# Designing a minibinder for an Acidilobus HIT domain-containing protein

The target is a HIT domain-containing protein from Acidilobus.

Target sequence: MQGGDAFCRISRGEERAHVAYGDDKVMIILDRSPICRAHMLVISRDHYESVDRAPPDVVSRAFVVAAAAARYLRERLKAPGVNIVTNSGAQAGQAVFHFHVHVIPRWEDCPPPVFSDEGTNISRVARRHRLTEDEAREVLSDLSGLPDFIKVYVGVSNG

Starting binder sequence: SRREREVRRRIRALLEEAWRFFRENGGNGDPDGEVDAYYEALVRRFDRLADEFPEFARYVARVFVFRFRPYSI

A model of the two together, with the target as the first chain:
Amino acid sequence: MQGGDAFCRISRGEERAHVAYGDDKVMIILDRSPICRAHMLVISRDHYESVDRAPPDVVSRAFVVAAAAARYLRERLKAPGVNIVTNSGAQAGQAVFHFHVHVIPRWEDCPPPVFSDEGTNISRVARRHRLTEDEAREVLSDLSGLPDFIKVYVGVSNG
Amino acid sequence: SRREREVRRRIRALLEEAWRFFRENGGNGDPDGEVDAYYEALVRRFDRLADEFPEFARYVARVFVFRFRPYSI
């Protein structure tokens, strides 16, 4: 089932995105307003509203790819931690109703994780900024080894 | 208490408005930055609510953080 959302258009090549990886079921794109540098989205190529609506093979691929991306961030880019999050439903924080998995590297200067205690200043902990073209280029350069890394990781999982 | 019920009511109203907005607009690709601007305004509205009900400020902040991070536009 195809929707008209931005991830559908990106998957069809109809809208530009900063693409770090793609295969037959999923793509990795940079989040347009990242929480932390190199905040990635693993999106389903076909439209499913959320994780609980996607077929198991798509869900499996999305999470194996997310895990590979997280390992790359940890091992190659030395991220101290990584969040992997998917939201199902507006009440859980879903804002784009097209299945995607966030992969968020947590550098020391990154805003705190979703569940940490940060007091009452929401503006400090919820800050985001629009990704510039220069920033995207630098991040994609750091991620240039990611497609080959994923292919090896997925090949081990299949094998 | 009456103030506790009021802050919960105010939070629910903000959440329901935000849920409708993101349902209708979250997937549009944000070509004019309107979704980003709404998010930033929503952050400020939750901060103001926390200021208005200082005895519930931590609760208000946690509702926002739990419900809206991370999300995509």
């Amino acid at each position: 089932m195809q929707g008209g959302d931005a991830f559908c258009r990106i998957s069809r090549g109809e809208e530009r995105a900063h693409v770090a990886y793609g295969d037959d079921k999923v793509m990795i794109i940079l989040d347009r307003s990242p929480i932390c540098r190199a905040h990635m989205l693993v999106i389903s190529r076909d439209h499913y509203e959320s994780v609980d609506r996607a077929p198991p093979d798509v869900v499996s691929r999305a999470f194996v790819v997310a895990a590979a991306a997280a390992r790359y961030l940890r091992e190659r880019l030395k991220a101290p931690g990584v969040n992997i999050v998917t939201n199902s439903g507006a009440q859980a924080g879903q804002a784009v109703f097209h299945f995607h998995v966030h992969v968020i590297p947590r550098w020391e200067d990154c805003p705190p994780p979703v569940f940490s205690d940060e007091g009452t200043n929401i503006s400090r902990v919820a800050r985001r900024h629009r990704l510039t073209e220069d920033e995207a280029r630098e991040v994609l350069s750091d991620l240039s080894g990611l497609p080959d890394f994923i292919k090896v990781y997925v090949g081990v999982s299949n094998g | 208490s009456r103030r506790e019920r009021e802050v919960r009511r105010r939070i629910r109203a903000l959440l329901e408005e935000a849920w409708r907005f993101f349902r209708e607009n979250g997937g549009n690709g944000d070509p004019d930055g309107e979704v980003d601007a709404y998010y930033e305004a929503l952050v400020r509205r939750f901060d103001r609510l926390a200021d208005e009900f200082p005895e519930f400020a931590r609760y208000v902040a946690r509702v926002f953080v739990f419900r809206f991070r991370p999300y995509s536009i």

All structures and outcomes here come from comparing predicted interfaces, and none is measured.

## The helices and the C-terminal tail

Problem: How does the starting binder respond to W19->L + D36->W + V65->W, one substitution in each helix?

Solution: The calculation disfavors this candidate, and the starting design remains the parent. There, binder W19 lies against target A90 and Q91, binder D36 bonds to target S33 and R130, and binder V65 touches target V114. The candidate cannot be placed reliably, and no single substitution can be blamed.

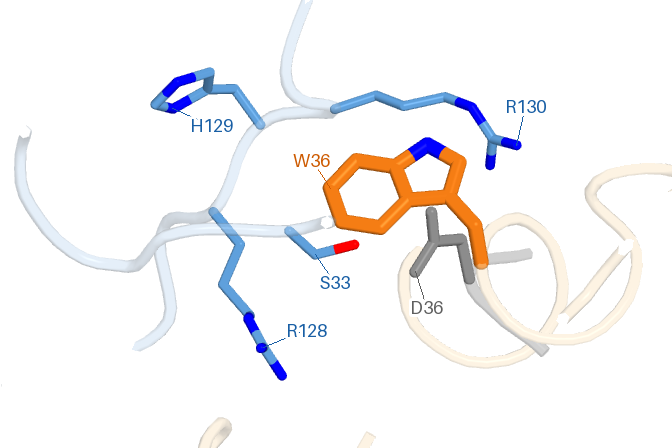
D36->W near target S33, R128, H129 and R130, with the old side chain gray, the new one orange and target residues blue. The close-ups each come from a single predicted structure, whose polar contacts are dashed; the text follows the consensus of the predictions, so the two can differ.

Problem: What comes of D30->N + E40->K + V65->I?

Solution: The modelled interface deteriorates, and its geometry becomes uncertain. Binder D30 loses the charge that pairs with target R130, while position 40, which grazes target R128, turns positive. Both changes may suit these arginines poorly, although extra bulk at binder position 65 could also matter.

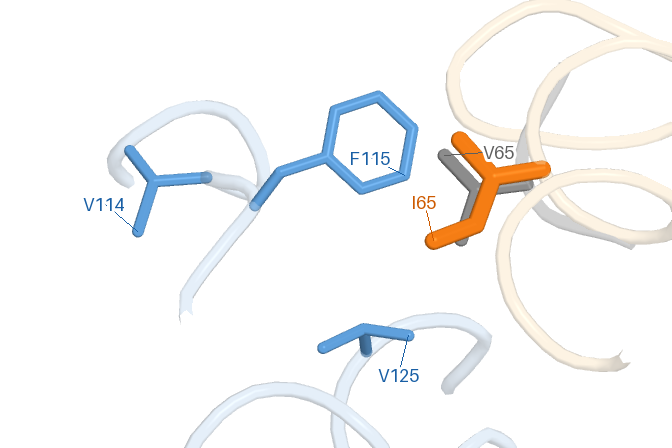
V65->I with target V114, F115 and V125.

Problem: What does S72->R do in the binder's tail?

Solution: It is strongly disfavored. The small serine rests against target L41, whereas the arginine candidate finds no dependable placement. A long, charged side chain probably does not fit this site.

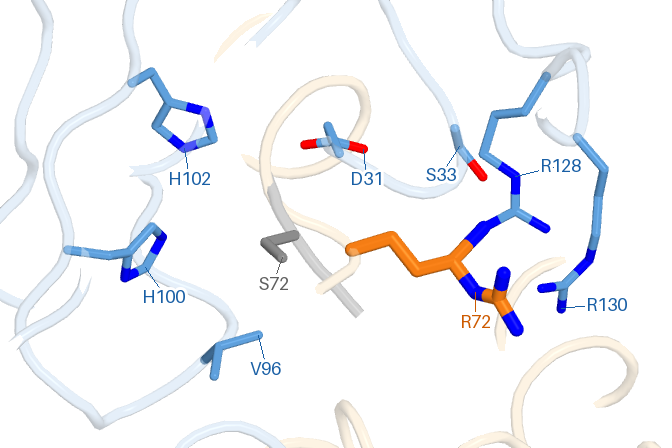
S72->R among target D31, S33, V96, H100, H102, R128 and R130.

Problem: How does F66->V fare in the third helix?

Solution: The calculation prefers the parent, where binder F66 meets target F115. Valine is shorter and has no ring, so it may fail to maintain that aromatic contact, but the candidate's structure is too uncertain to tell.

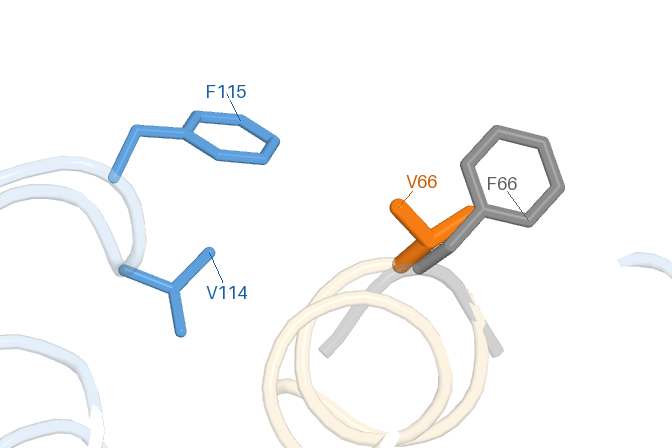
F66->V beside target V114 and F115.

## The third helix and the loops

Problem: What follows from the charge reversal R58->D?

Solution: The modelled interface holds level, and the parent is kept. A salt bridge to target D117 gives way to contact with target F115. Binder V43 gains target A126, while binder F46, A57 and Y71 lose packing. The salt bridge appears dispensable.

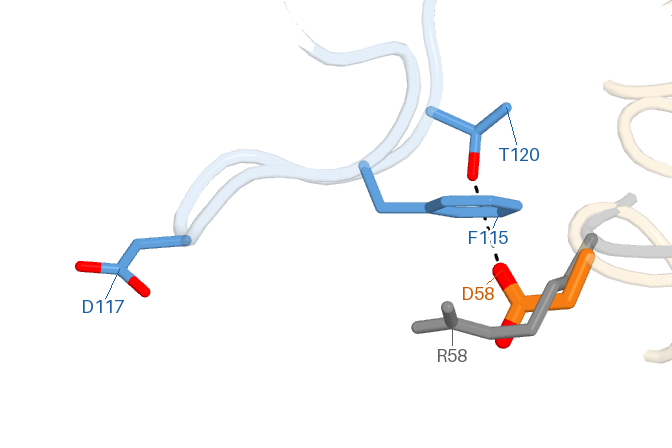
R58->D with target F115, D117 and T120.

Problem: How is V43->Y + F64->W + R67->V received?

Solution: It is disfavored, with no trustworthy binding arrangement. In the parent, binder V43 and F64 both touch target I122, and binder R67 hydrogen-bonds to the backbone of target Q91 and G93. Larger rings may crowd the first site, and valine cannot make side-chain hydrogen bonds, but these effects are not separated.

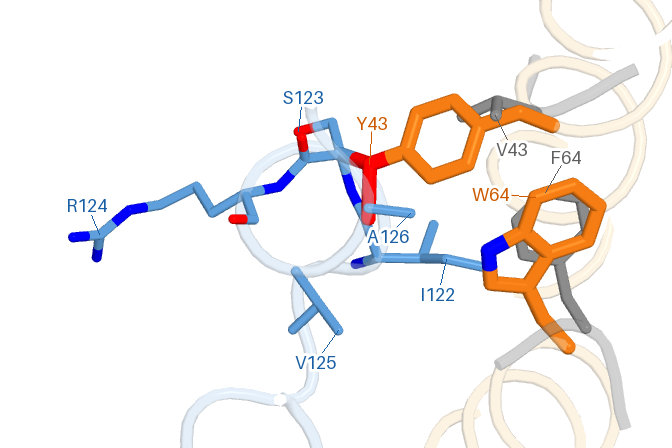
V43->Y + F64->W along target I122 to A126.

Problem: What is the effect of G27->K + R58->A + R69->I?

Solution: The modelled interface deteriorates, leaving the new contacts unresolved. Binder G27 originally makes a backbone hydrogen bond with target A6, and binder R69 bonds to the backbone of target P112 and V125. Since position 58 tolerates losing arginine, the other substitutions are likelier causes.

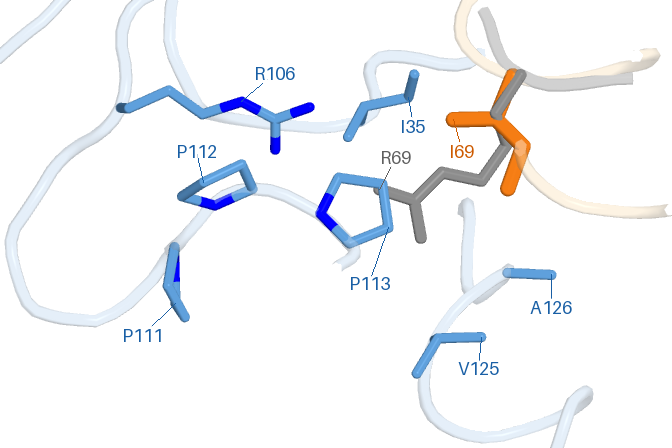
R69->I near target I35, R106, P112, P113 and V125.

Problem: Does Y71->L in the tail make a difference?

Solution: Hardly any in the calculation, so the parent stays. Leucine preserves both the contact with target A95 and the backbone hydrogen bond to target R128, suggesting that the ring is unnecessary. Elsewhere, binder R58 and R62 gain packing, and binder D30 loses a backbone hydrogen bond.

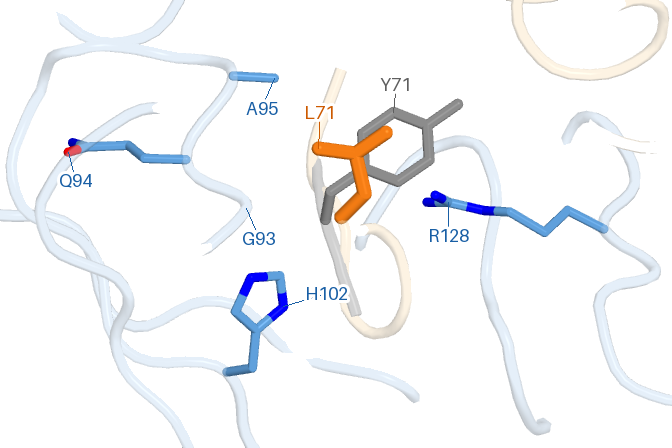
Y71->L with target G93, A95, H102 and R128.

Problem: What happens with G27->Q + G29->Q + F64->M?

Solution: The candidate is disfavored and settles into no clear position. The binder's loop glycines use their backbones to bond with target A6 and R32, perhaps in conformations that glutamine adopts less easily. Replacing the ring beside target I122 and A126 is another possible cost.

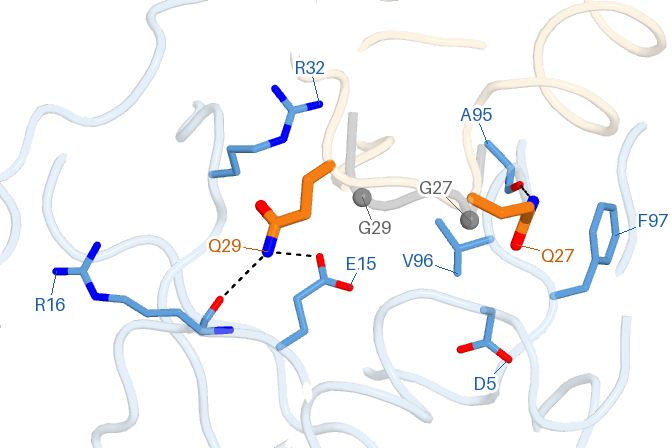
G27->Q + G29->Q near target D5, E15, R32 and F97.

Problem: How does the loop substitution D30->L perform alone?

Solution: The modelled interface deteriorates, and the binder's placement is doubtful. Aspartate holds target R130 through a salt bridge and a backbone hydrogen bond. Leucine cannot pair charges, a plausible cost that also fits the earlier candidate containing D30->N.

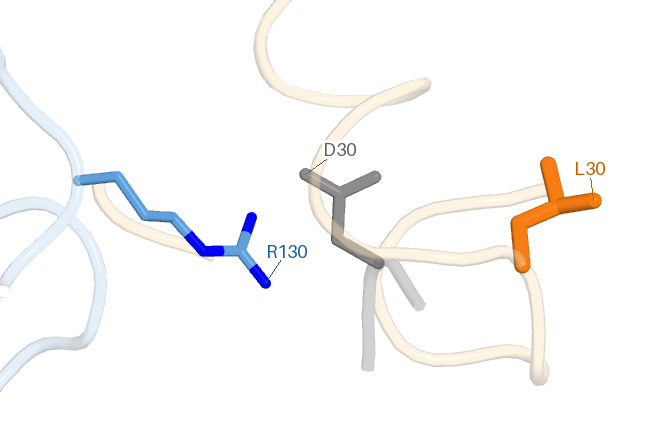
D30->L beside target R130, with the candidate laid onto the parent's pose.

Problem: Where does G29->L + R69->P + Y71->H lead?

Solution: To a disfavored candidate with no reliable contacts. In the parent, these positions hydrogen-bond to target R32, P112, V125 and R128. Proline removes arginine's donors and restricts the tail, while leucine may strain the glycine loop, but individual contributions remain unknown.

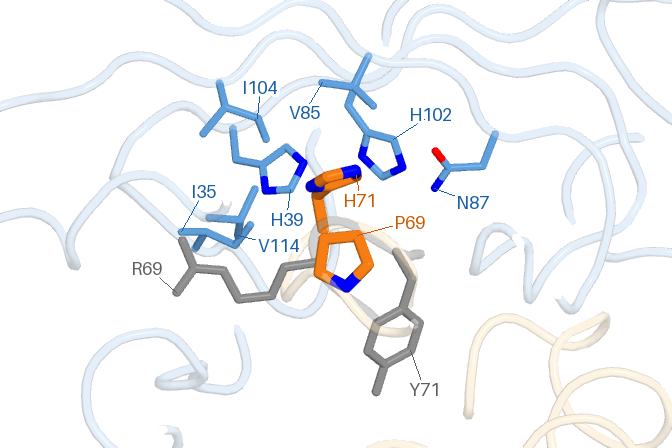
R69->P + Y71->H among target I35, V85, N87, H102 and I104.

## The second helix and the tail

Problem: What does the lengthening substitution D47->E do?

Solution: The modelled interface improves, and this candidate becomes the parent. Glutamate retains contact with target I122 and hydrogen bonding with target S123, trading a bond to the I122 backbone for packing against S123. Binder F46 loses target I122, and binder Y71 loses its bond to target R128. The longer reach may suit this target helix, though the contacts alone do not explain the gain.

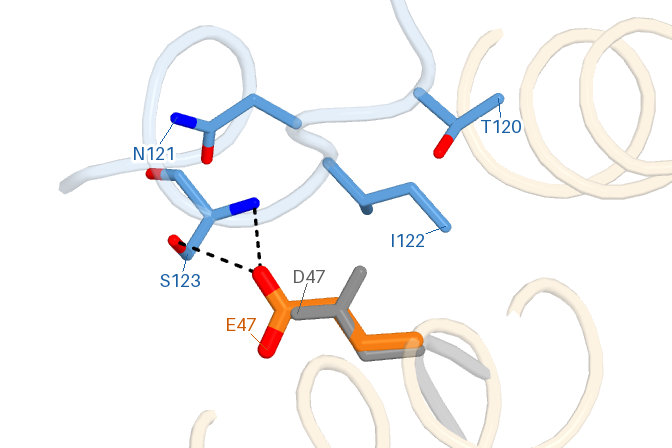
D47->E with target T120, N121, I122 and S123.

Problem: With E47 in place, how does D36->W + P70->F + S72->T fare?

Solution: It is favored by the calculation, and all three substitutions carry forward. Binder W36 exchanges aspartate's polar bonds for broad contact with target S33, R128, H129 and R130. Binder P70 only brushes target I35 in this parent, whereas F70 lies on target strand residues V85 and I104, its backbone bonding to target N87 and H102.

Binder T72 replaces a backbone bond to target A95 with packing against target V96 and H100 and hydrogen bonds to target H100 and H102. Fuller coverage of the surface may explain the gain, but no substitution earns sole credit. D36->W also appears in the disfavored first candidate, so a group's outcome need not apply to each member.

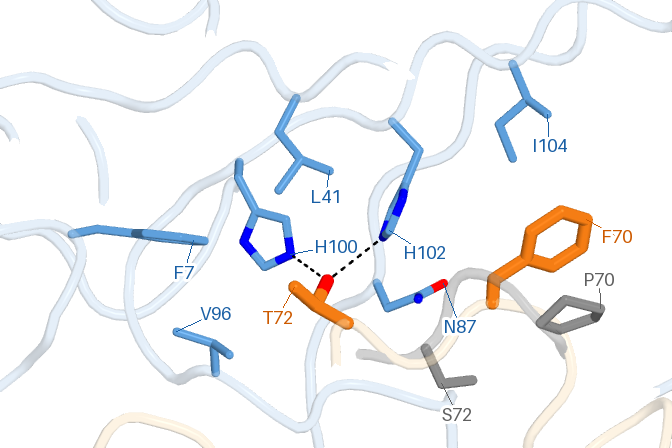
P70->F + S72->T among target L41, N87, V96, H100, H102 and I104.

Problem: What is the result of Y71->I on this parent?

Solution: The modelled interface improves greatly, giving a new parent. Isoleucine keeps the contact with target A95 and the backbone bond to target R128, and loses contact with target G93. That does not account for so large a gain. Its branched shape may suit the remodelled tail, but the neutral Y71->L belongs to a different parent, preventing a direct comparison.

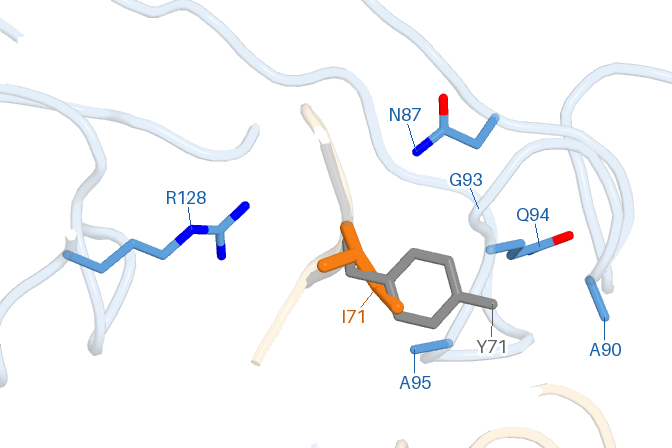
Y71->I near target N87, G93, A95 and R128.

## From the third helix to the C-terminus

Problem: How does the third helix respond to A57->P?

Solution: The calculation strongly disfavors it and yields no convincing complex. Binder A57 has no consistent target contact in this parent, so the cause is probably internal. Proline lacks a backbone amide hydrogen and may distort the helix that positions nearby interface residues.

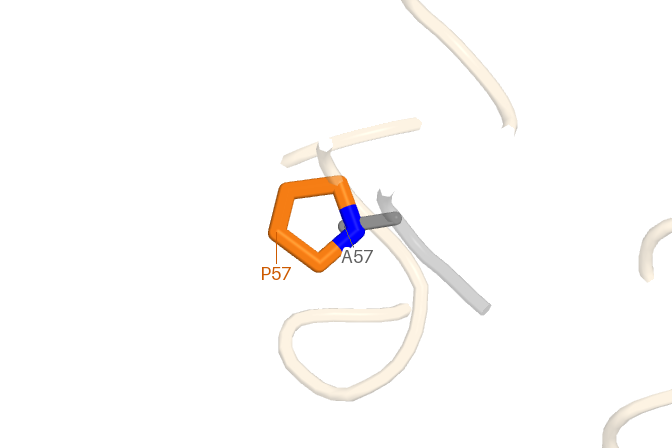
A57->P, with no target residue close enough to be drawn.

Problem: What about the neighboring substitution R58->S?

Solution: The outcome is essentially unchanged, and arginine is retained. Serine gives up the contact with target T120, while the backbone of binder I73 gains a hydrogen bond to target R32. As with aspartate, position 58 seems tolerant.

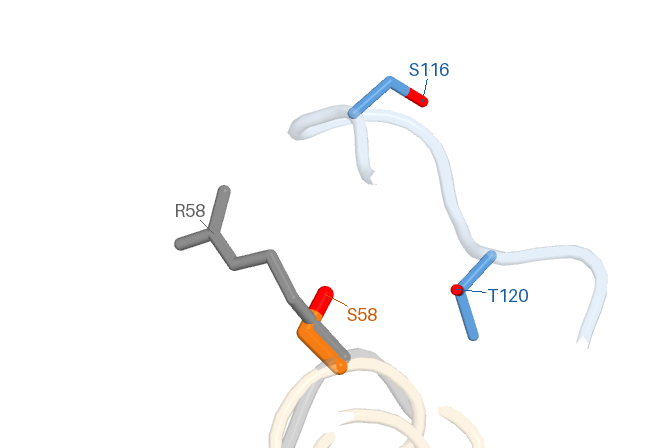
R58->S beside target S116 and T120.

Problem: How does R69->K compare with the parent?

Solution: The two come out about even, and the parent stands. Binder R69 touches target P113 and hydrogen-bonds with it and target R128. Lysine instead bonds to the backbone of target P112 and V125, near the like-charged target R106. Either long, flexible donor apparently finds backbone partners here.

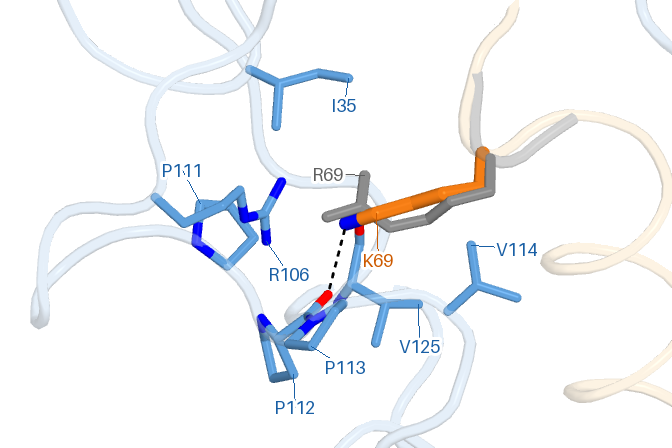
R69->K with target R106, P112, P113 and V125.

Problem: What does I73->L do at the tip of the tail?

Solution: The calculation is indifferent, so isoleucine stays. Both isomers rest against target S33 and R128, suggesting that the position of the branch matters little at this site.

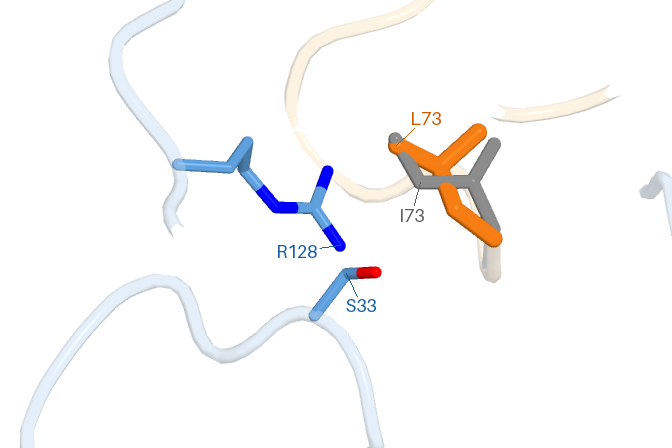
I73->L beside target S33 and R128.

Problem: What is the outcome of F70->L?

Solution: The modelled interface deteriorates, and phenylalanine is kept. Leucine preserves the backbone bonds to target N87 and H102 and still touches target V85, but no longer reaches target I104. Binder V65 also shifts from target F115 to V114, and binder R69 loses packing against target P113. The ring probably spans this hydrophobic surface more fully.

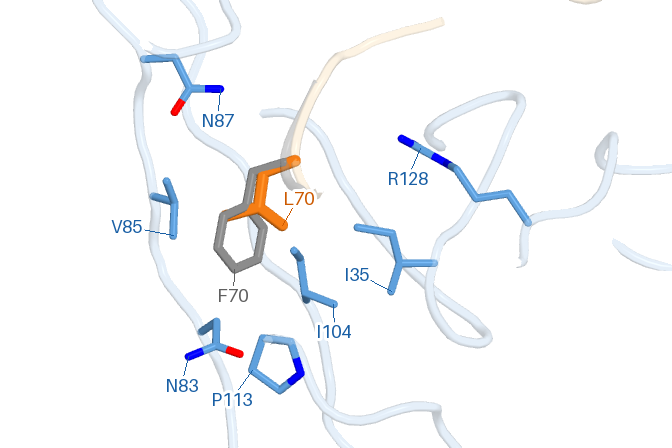
F70->L among target I35, V85, N87, I104 and P113.

## The whole interface

The best design carries D36->W + D47->E + P70->F + Y71->I + S72->T. The calculation strongly favors it over the start, and its interface is predicted with confidence.

Final binder sequence: SRREREVRRRIRALLEEAWRFFRENGGNGDPDGEVWAYYEALVRRFERLADEFPEFARYVARVFVFRFRFITI

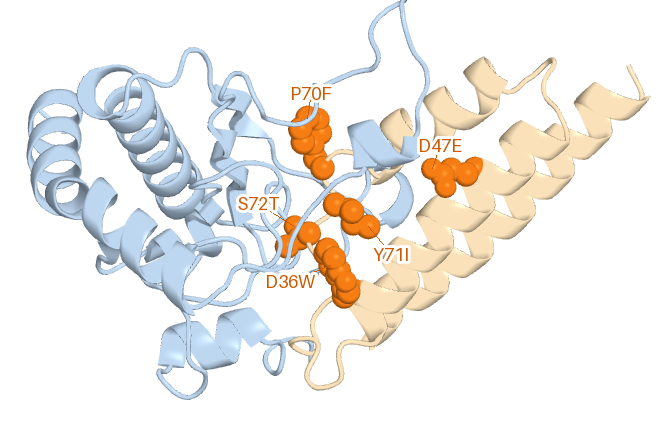
The final complex, with the target pale blue, the binder pale orange and side chains that differ from the start as orange spheres.

The predictions favor a closely fitted tail. Binder position 70 suits an aromatic ring spanning target V85 and I104, and position 71 suits isoleucine beside target A95. Threonine at 72, bonding to target H100 and H102, and tryptophan at 36, covering target R128 to R130, are favored as part of a group with F70.

Around the tail, the preferred binder has glutamate at 47 for target S123, aspartate at 30 for target R130, and hydrophobic V43, A61, F64 and V65 facing target F115, I122 and A126. Binder W19, F22, R23 and the loop from G27 to G29 retain their starting contacts, though none is tested alone. Position 58 is permissive, 69 accepts arginine or lysine, and 73 accepts isoleucine or leucine.

The predictions argue most strongly against arginine at binder position 72 and proline at 57, and also against leucine at 30 or 70 and valine at 66. Replacing the loop glycines deserves caution too, although that evidence comes only from combined substitutions.